The target is a PIN domain nuclease from Burkholderiales.

Target sequence: MSERPLTDGAHRPPIAILDTNALLDWRVFKDPAATPVAEALAAGTLRWLASAAMETEWHHVWPRSAFARWQPDPALTTTVFDHAERVAEPPRGPLRCKDPDDQVFIDLALHVGATWLFTKDAALLKLAGRARRLTGLRVLSLQDWVARHGASLRPLDAPPTPLSPDRPPCTTPLPA

Starting binder, a 77-residue minibinder: MEEIEREIRRLFSEIRKQARRMSREEMSDEQRHELKDMYYELLGIEHAMRRGQRSEREIRRQIRRFQKRLREFAASQ

Computed backbone of the complex, before any changes:
Amino acid sequence: MSERPLTDGAHRPPIAILDTNALLDWRVFKDPAATPVAEALAAGTLRWLASAAMETEWHHVWPRSAFARWQPDPALTTTVFDHAERVAEPPRGPLRCKDPDDQVFIDLALHVGATWLFTKDAALLKLAGRARRLTGLRVLSLQDWVARHGASLRPLDAPPTPLSPDRPPCTTPLPA
Amino acid sequence: MEEIEREIRRLFSEIRKQARRMSREEMSDEQRHELKDMYYELLGIEHAMRRGQRSEREIRRQIRRFQKRLREFAASQ
């Protein structure tokens, strides 16, 4: 709070949610598709929000022998969440992910009004259309983003609207 | 290489089918963790293929080992 100058409070950096395969791209595989996220976090032009469950999953995943060939650097992998804002576990949201281990990612993304959920998981990618309609959230891979937009994760002019806890979800199916 | 890409996509689909069965059935935490470990192994194979980090022969060998592992997992339910 006291560390932020009051010169311009009109712009807030957009929020990304990173699933575990996006972190593997960044810190294990060192895939160039992760560069826009890494640079935006370092520059303070992107916020990455994450829950404890996501951090716990990361620490069970990166040391697996499946990744030994890439010689992950423990100094980087054990500290990657120092780049995140740690937040409470999200409430269950309106979109059901067929992989229950990935439910937390879509729930947090919708709850906080994230601009991006970066994932390669087909179960999350299948939610992209509905997520876009609910909040404007983009669900896509880092590779897909780079292919379409190059190296920029600059803030959008119209950030997504977070889900409101006071707004009831639609309980009646809409007609086709 | 298109053949290999198609097979990797099919194997991800098979992993998802097993995950759906786990959420409906009495699978142990050990089985759940094994399936997740297989998922991450396949991610590594896919990454190595896409980045040209291993020869096609090595990728095919890894895929054959993975197919066997997944079949054995599915048979153990």

Every structure and every effect on binding described here was computed, the effects from a score of the modelled interface; none was measured in an experiment.

## Round 1: glutamate in place of His33

The mutation put glutamate in place of His33, on the binder's second helix. Predicted affinity rose by a large margin over the starting design, and Glu33 was carried forward in the new current lead.

His33 had made only a glancing contact with the target's Arg64. Glu33 formed a salt bridge with that arginine, while the binder's Lys36 lost its packing against the target's Asp101. The likely reason for the gain is charge: an acid suits a basic residue better than a histidine does.

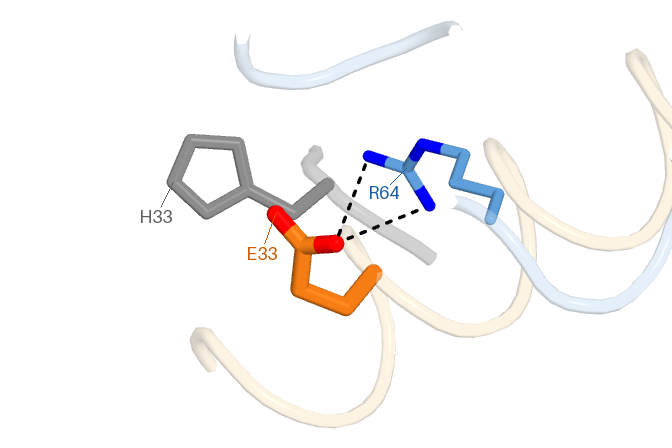
Glutamate (orange) in place of the binder's His33 (gray), with the target's Arg64 in blue. Dashes in these pictures mark polar contacts in a single prediction; a bond that most other predictions lack is treated as absent in the text.

## Round 2: isoleucine in place of Ser23, glutamate in place of Lys36, glutamine in place of Arg51

Three mutations were made together, one on helix 1 and two on helix 2. The variant was predicted to bind far worse than the current lead, and none of them was kept.

In the lead, Ser23 had no lasting contact with the target, Lys36 sat near the target's Arg64 with the same charge, and Arg51 packed against the target's Pro32. The model could not place the variant reliably, so there are no new contacts to explain the drop. Nor can the blame be divided among the three.

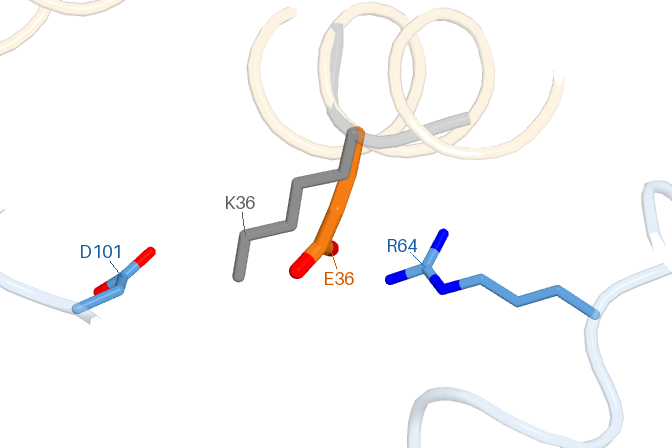
Glutamate in place of the binder's Lys36, with the variant laid onto the earlier design's pose and the target's Arg64 and Asp101 shown.

## Round 3: lysine in place of His47, glutamate in place of Arg50

Both mutations fell near the end of helix 2. Predicted binding was far weaker, so the current lead stayed as it was.

His47 had packed against Phe29, Asp31 and Trp70 of the target, whereas Arg50 had touched nothing steadily. No trustworthy placement emerged for the variant. Losing the histidine ring beside two aromatic residues may have contributed, but the pair was changed together and the cause remains open.

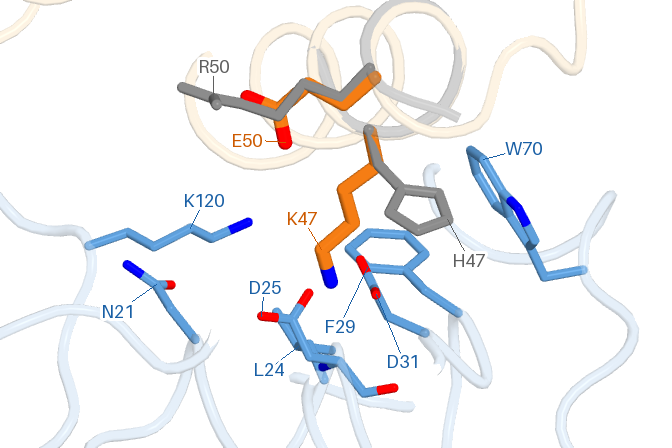
Lysine in place of the binder's His47 and glutamate in place of Arg50, laid onto the earlier design's pose, with the target's Asn21, Leu24, Asp25, Phe29, Asp31, Trp70 and Lys120.

## Round 4: lysine in place of His47, glutamine in place of Arg51

This round combined lysine at 47 with glutamine at 51, one helical turn further on. Predicted affinity fell steeply, and neither mutation was kept.

The contacts at stake were those of His47 with the target's Phe29, Asp31 and Trp70, and those of Arg51 with its Pro32. Again the modelled complex was too uncertain to show what replaced them, so the contacts give no firm reason for the result.

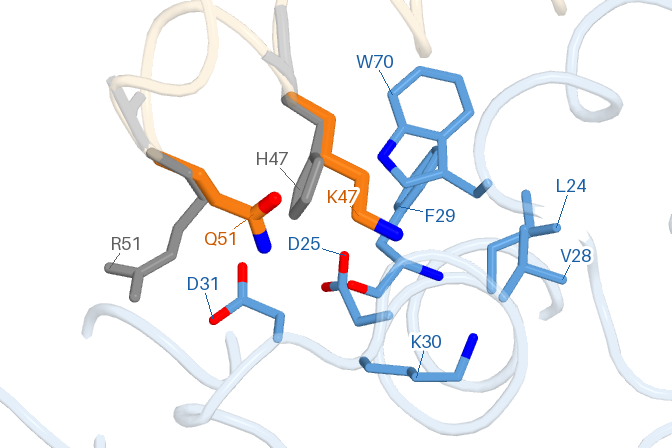
Lysine in place of the binder's His47 and glutamine in place of Arg51, laid onto the earlier design's pose, with the target's Leu24, Asp25, Val28, Phe29, Lys30, Asp31 and Trp70.

## Round 5: asparagine in place of Ala19

A single mutation on helix 1 replaced Ala19 with asparagine. Predicted binding was essentially unchanged, and the current lead kept its alanine.

Neither the alanine nor the asparagine held a steady contact with the target. A small polar side chain that meets nothing would be expected to change little.

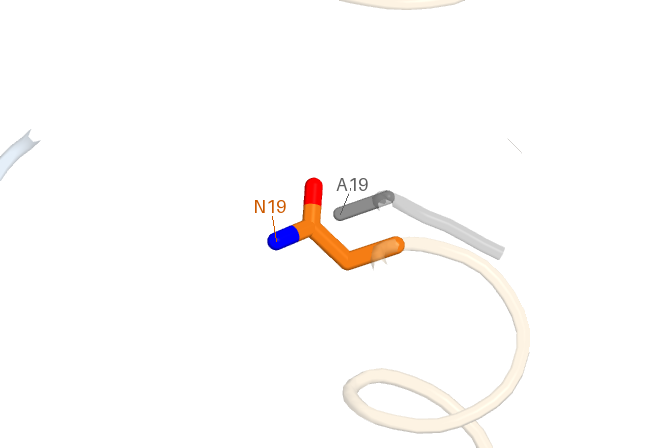
Asparagine in place of the binder's Ala19, with no target residue close enough to be drawn.

## Round 6: leucine in place of Tyr40, valine in place of Leu43, tyrosine in place of Arg51

All three mutations lay on helix 2. The variant was predicted to bind far worse, and the current lead was unchanged.

Tyr40 had packed against the target's Leu24, Val61, Arg64 and Phe67, Leu43 against its Asn21, and Arg51 against its Pro32. The variant's pose could not be trusted. Leucine and valine are smaller than the residues they replaced, so lost packing is a plausible cause, though no single mutation can be held responsible.

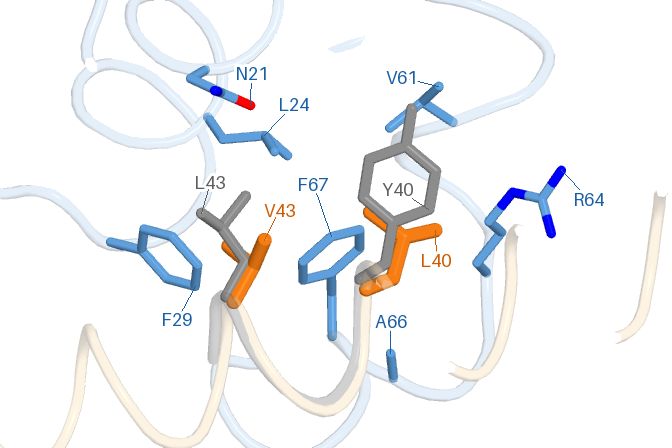
Leucine in place of the binder's Tyr40 and valine in place of Leu43, laid onto the earlier design's pose, with the target's Asn21, Leu24, Phe29, Val61, Arg64, Ala66 and Phe67.

## Round 7: asparagine in place of Ala19, isoleucine in place of Ser23

The two mutations sat one turn apart on helix 1. Predicted affinity rose clearly, and both Asn19 and Ile23 joined Glu33 in the new current lead.

Asn19 came just within reach of the target's Asp99. Ile23 packed against the target's Pro100, where Ser23 had made no steady contact. Asparagine alone had changed nothing in round 5, so the gain appears to need Ile23, probably because a greasy side chain suits a proline better than a serine does. Isoleucine was not tested alone.

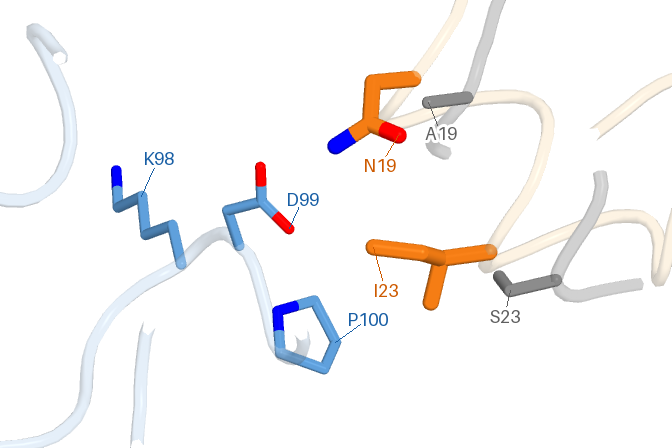
Isoleucine in place of the binder's Ser23 and asparagine in place of Ala19, with the target's Lys98, Asp99 and Pro100.

## Round 8: lysine in place of His47

Here lysine replaced His47 with no other change. Predicted binding was far weaker, and histidine stayed in the current lead.

This isolated the mutation: in this lead, lysine at 47 was enough to cause the drop. His47 had been packing against the target's Phe29, Asp31 and Trp70, but the model gave no dependable position for Lys47. Since a lysine could in principle pair with Asp31, the contacts do not explain the loss.

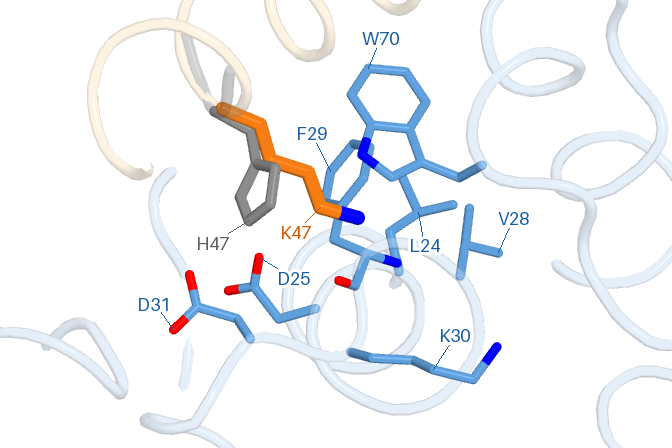
Lysine in place of the binder's His47, laid onto the earlier design's pose, with the target's Leu24, Asp25, Val28, Phe29, Lys30, Asp31 and Trp70.

## Round 9: glutamate in place of Lys36, glutamine in place of Arg51

Both mutations were on helix 2. The variant was predicted to bind much worse, and Lys36 and Arg51 remained in the current lead.

Lys36 had formed a salt bridge with the target's Asp101. Glu36 paired with Arg64 instead, but now sat near Asp101 with the same charge. Gln51 kept only slight contact with Asp31 and Pro32, and the binder's Gln53 lost its hydrogen bond to Trp70. Repulsion from Asp101 may have offset the new salt bridge, but the two mutations were not separated.

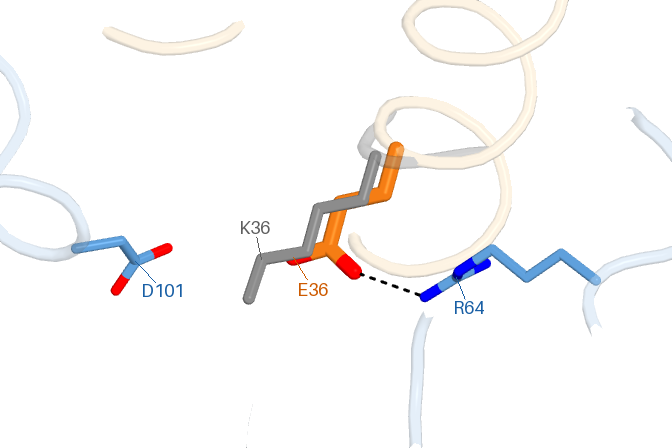
Glutamate in place of the binder's Lys36, with the target's Arg64 and Asp101.

## Round 10: glutamine in place of His47

Glutamine replaced His47 on its own. Predicted affinity dropped sharply, and the current lead kept the histidine.

The packing of His47 on the target's Phe29, Asp31 and Trp70 had no reliable successor in the model. Glutamine is polar but has no ring, which may make it a poorer partner for the two aromatics when nothing around it changes.

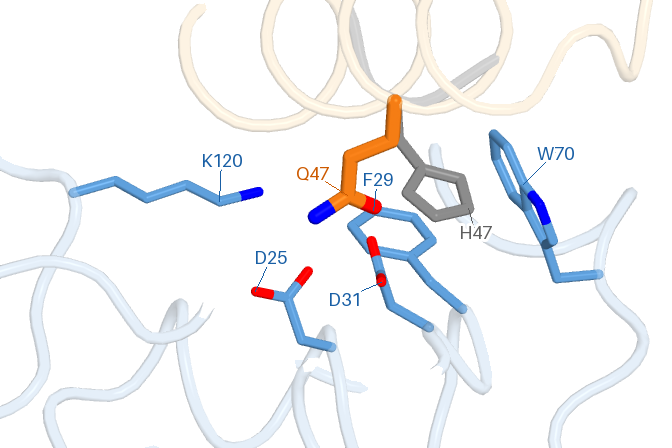
Glutamine in place of the binder's His47, laid onto the earlier design's pose, with the target's Asp25, Phe29, Asp31, Trp70 and Lys120.

## Round 11: phenylalanine in place of Glu33, glutamate in place of Asp37, alanine in place of Gly44

These three mutations were spread along helix 2. Together they made predicted binding far weaker, and none was carried forward.

Phe33 packed against the target's Arg64 but gave up the salt bridge that Glu33 had made there. Glu37 kept the salt bridge of Asp37 with the same arginine, and Ala44 packed against Trp70, which Gly44 had only grazed. The lost charge pairing at 33 is the likeliest weakness, although the three were never separated.

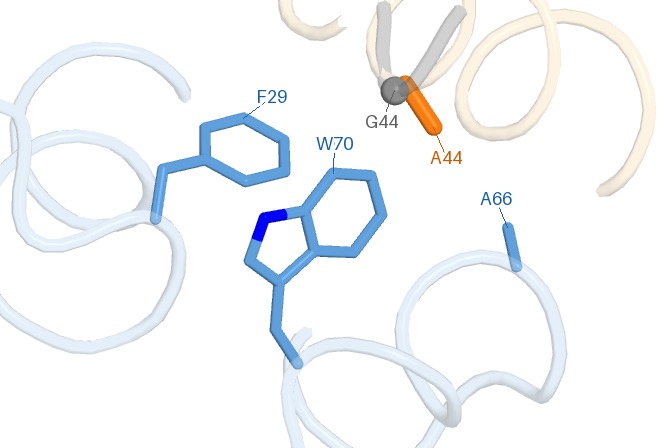
Alanine in place of the binder's Gly44, with the target's Phe29, Ala66 and Trp70.

## Round 12: lysine in place of His47, valine in place of Ile63

One mutation was on helix 2 and the other on helix 3. Predicted affinity fell far below that of the current lead, which stayed as it was.

Ile63 had no steady contact with the target, while His47 packed on Phe29, Asp31 and Trp70. The variant's placement was unreliable. Lysine at 47 had already caused a large predicted loss alone in this same lead, so it could account for the result without any help from Val63.

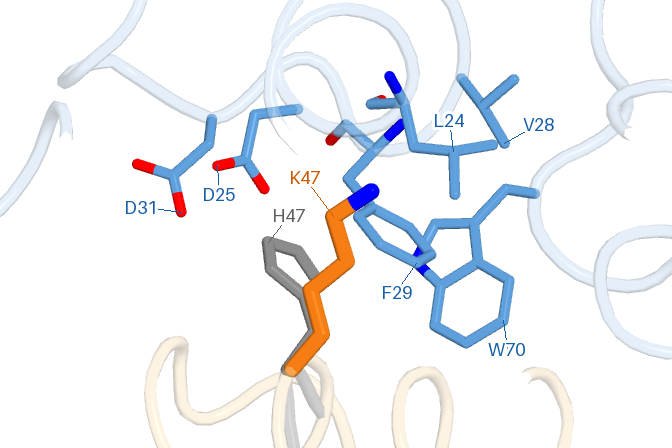
Lysine in place of the binder's His47, laid onto the earlier design's pose, with the target's Leu24, Asp25, Val28, Phe29, Asp31 and Trp70.

## Round 13: tyrosine in place of Asn19, arginine in place of Gly44, aspartate in place of Glu58

The mutations touched all three helices. The variant was predicted to bind far worse, and all three were dropped.

The binder also docked differently. Tyr19 packed against the target's Glu39, Ala42 and Ala43, while Arg44 formed a salt bridge with its Asp73 and packed on Ala75. Asp58 lost the faint contact Glu58 had made with Arg69. Two much larger side chains may not have fitted the original arrangement, but which one mattered is unknown.

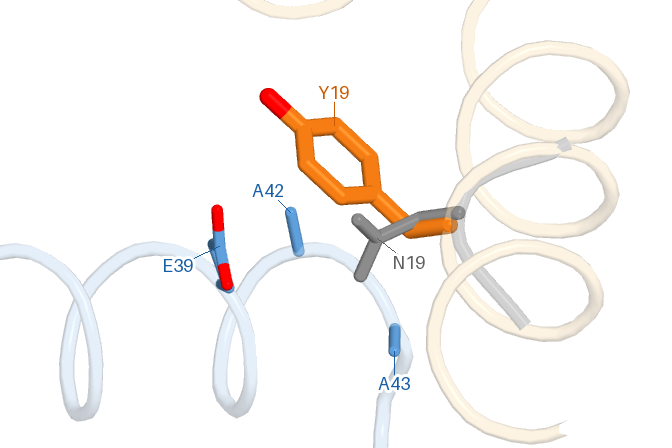
Tyrosine in place of the binder's Asn19, with the old binder laid onto the new pose and the target's Glu39, Ala42 and Ala43 shown.

## Round 14: isoleucine in place of Glu33, asparagine in place of His47

Both mutations were on helix 2. Predicted binding weakened greatly, and the current lead kept Glu33 and His47.

Glu33 had held a salt bridge with the target's Arg64, and His47 had packed on Phe29, Asp31 and Trp70. The model offered no firm pose for the variant. Isoleucine cannot pair with an arginine's charge, which is a likely part of the loss, but the share due to Asn47 cannot be told.

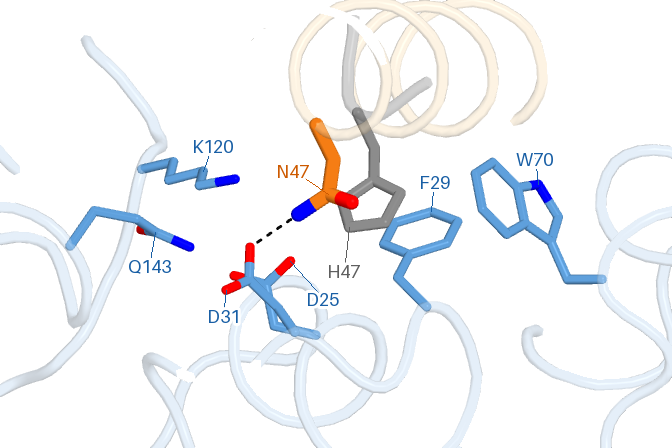
Asparagine in place of the binder's His47, with the target's Asp25, Phe29, Asp31, Trp70, Lys120 and Gln143.

## Round 15: isoleucine in place of Ala74

This single mutation lay near the end of helix 3. Predicted affinity stayed about level, and Ala74 was retained.

Neither side chain had a steady contact with the target, so extra bulk here had nothing to pack against.

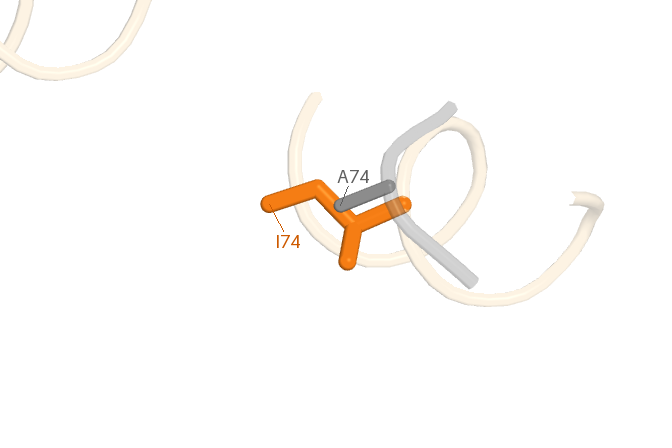
Isoleucine in place of the binder's Ala74, with no target residue close enough to be drawn.

## Round 16: lysine in place of His47, glutamine in place of Arg51, leucine in place of Gln53

Two mutations on helix 2 were joined by one in the loop that follows. The variant was predicted to bind clearly better, and all three entered the new current lead.

Lys47 formed salt bridges with the target's Asp25 and Asp31 and packed on Phe29 and Trp70, despite sitting near the like-charged Lys120. Gln51 gave up packing on Pro32 for hydrogen bonds to the backbone of Phe29 and to Trp70. Leu53 exchanged a hydrogen bond to Trp70 for packing on Arg69 and Trp70. Lysine alone had failed in the previous lead, so the benefit seems to depend on its new neighbours; their separate shares are unknown.

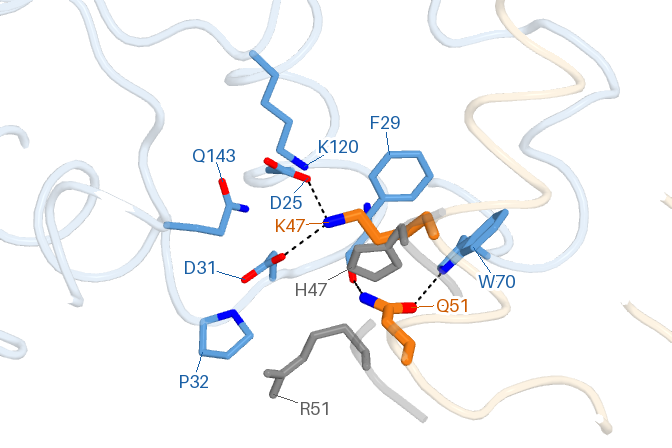
Lysine in place of the binder's His47 and glutamine in place of Arg51, with the target's Asp25, Phe29, Asp31, Pro32, Trp70, Lys120 and Gln143.

## Round 17: glutamate in place of Lys36, alanine in place of Gly44, glutamate in place of Gln62

Two mutations were on helix 2 and one on helix 3. Predicted binding was about the same, so the current lead did not change.

Glu36 added a salt bridge to the packing that Lys36 already had on the target's Arg64. Ala44 packed on Ala66, Phe67 and Trp70, and Glu62 formed a salt bridge with Arg69, which the binder's Ala48 now touched too. The contacts do not explain why these additions brought no predicted gain.

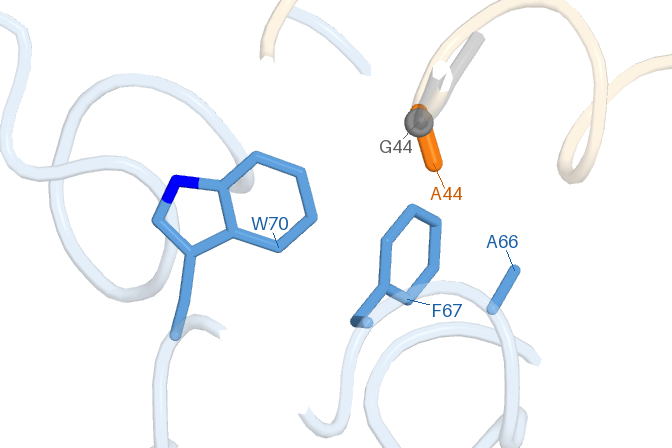
Alanine in place of the binder's Gly44, with the target's Ala66, Phe67 and Trp70.

## The final design

The best design overall was the lead from round 16, predicted to bind far better than the starting design. It carries Asn19, Ile23, Glu33, Lys47, Gln51 and Leu53.

Final binder: MEEIEREIRRLFSEIRKQNRRMIREEMSDEQREELKDMYYELLGIEKAMRQGLRSEREIRRQIRRFQKRLREFAASQ

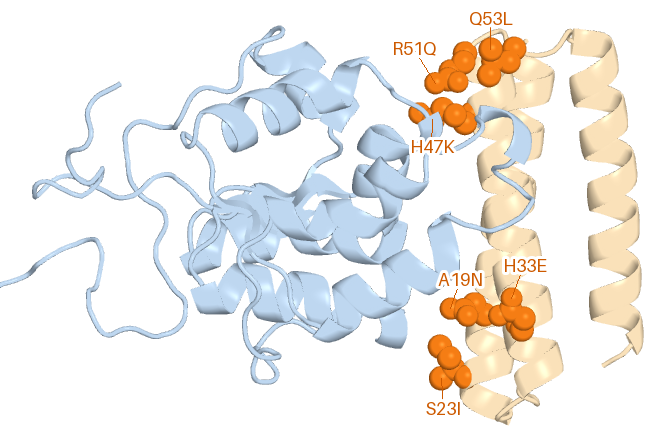
The whole final complex, with the target in pale blue, the binder in pale orange and the side chains that differ from the start as orange spheres.

## What this target wants from a binder

The predictions favor a second helix that presents acids to the target's Arg64. Glutamate at 33 has the clearest support: it greatly outdid histidine, and the variants with phenylalanine or isoleucine there fared badly, though always with other changes. Asp37 pairs with the same arginine and is worth keeping. At 36, glutamate gained a salt bridge with Arg64 but never a predicted improvement, so lysine remains a reasonable choice.

Tyr40 and Leu43 fill the greasy part of the site, with Tyr40 on Leu24, Val61, Arg64 and Phe67, and Leu43 on Phe29 and Phe67. Shrinking both, with a further change at 51, coincided with a large predicted loss. On helix 1, isoleucine at 23 suits Pro100, while asparagine at 19 was neutral alone.

Positions 47, 51 and 53 are best treated as a set. Lysine, glutamine and leucine there worked together around Asp25, Phe29, Asp31, Arg69 and Trp70. Lysine or glutamine at 47 alone was predicted to be very harmful, so a single change there is best avoided.

Bulky residues at 19 and 44 are a risk, since together they came with a different docking and much weaker predicted binding. Alanine at 44 gave mixed results, always in company. Changing residues that face no part of the target, such as Ala74, is expected to bring little.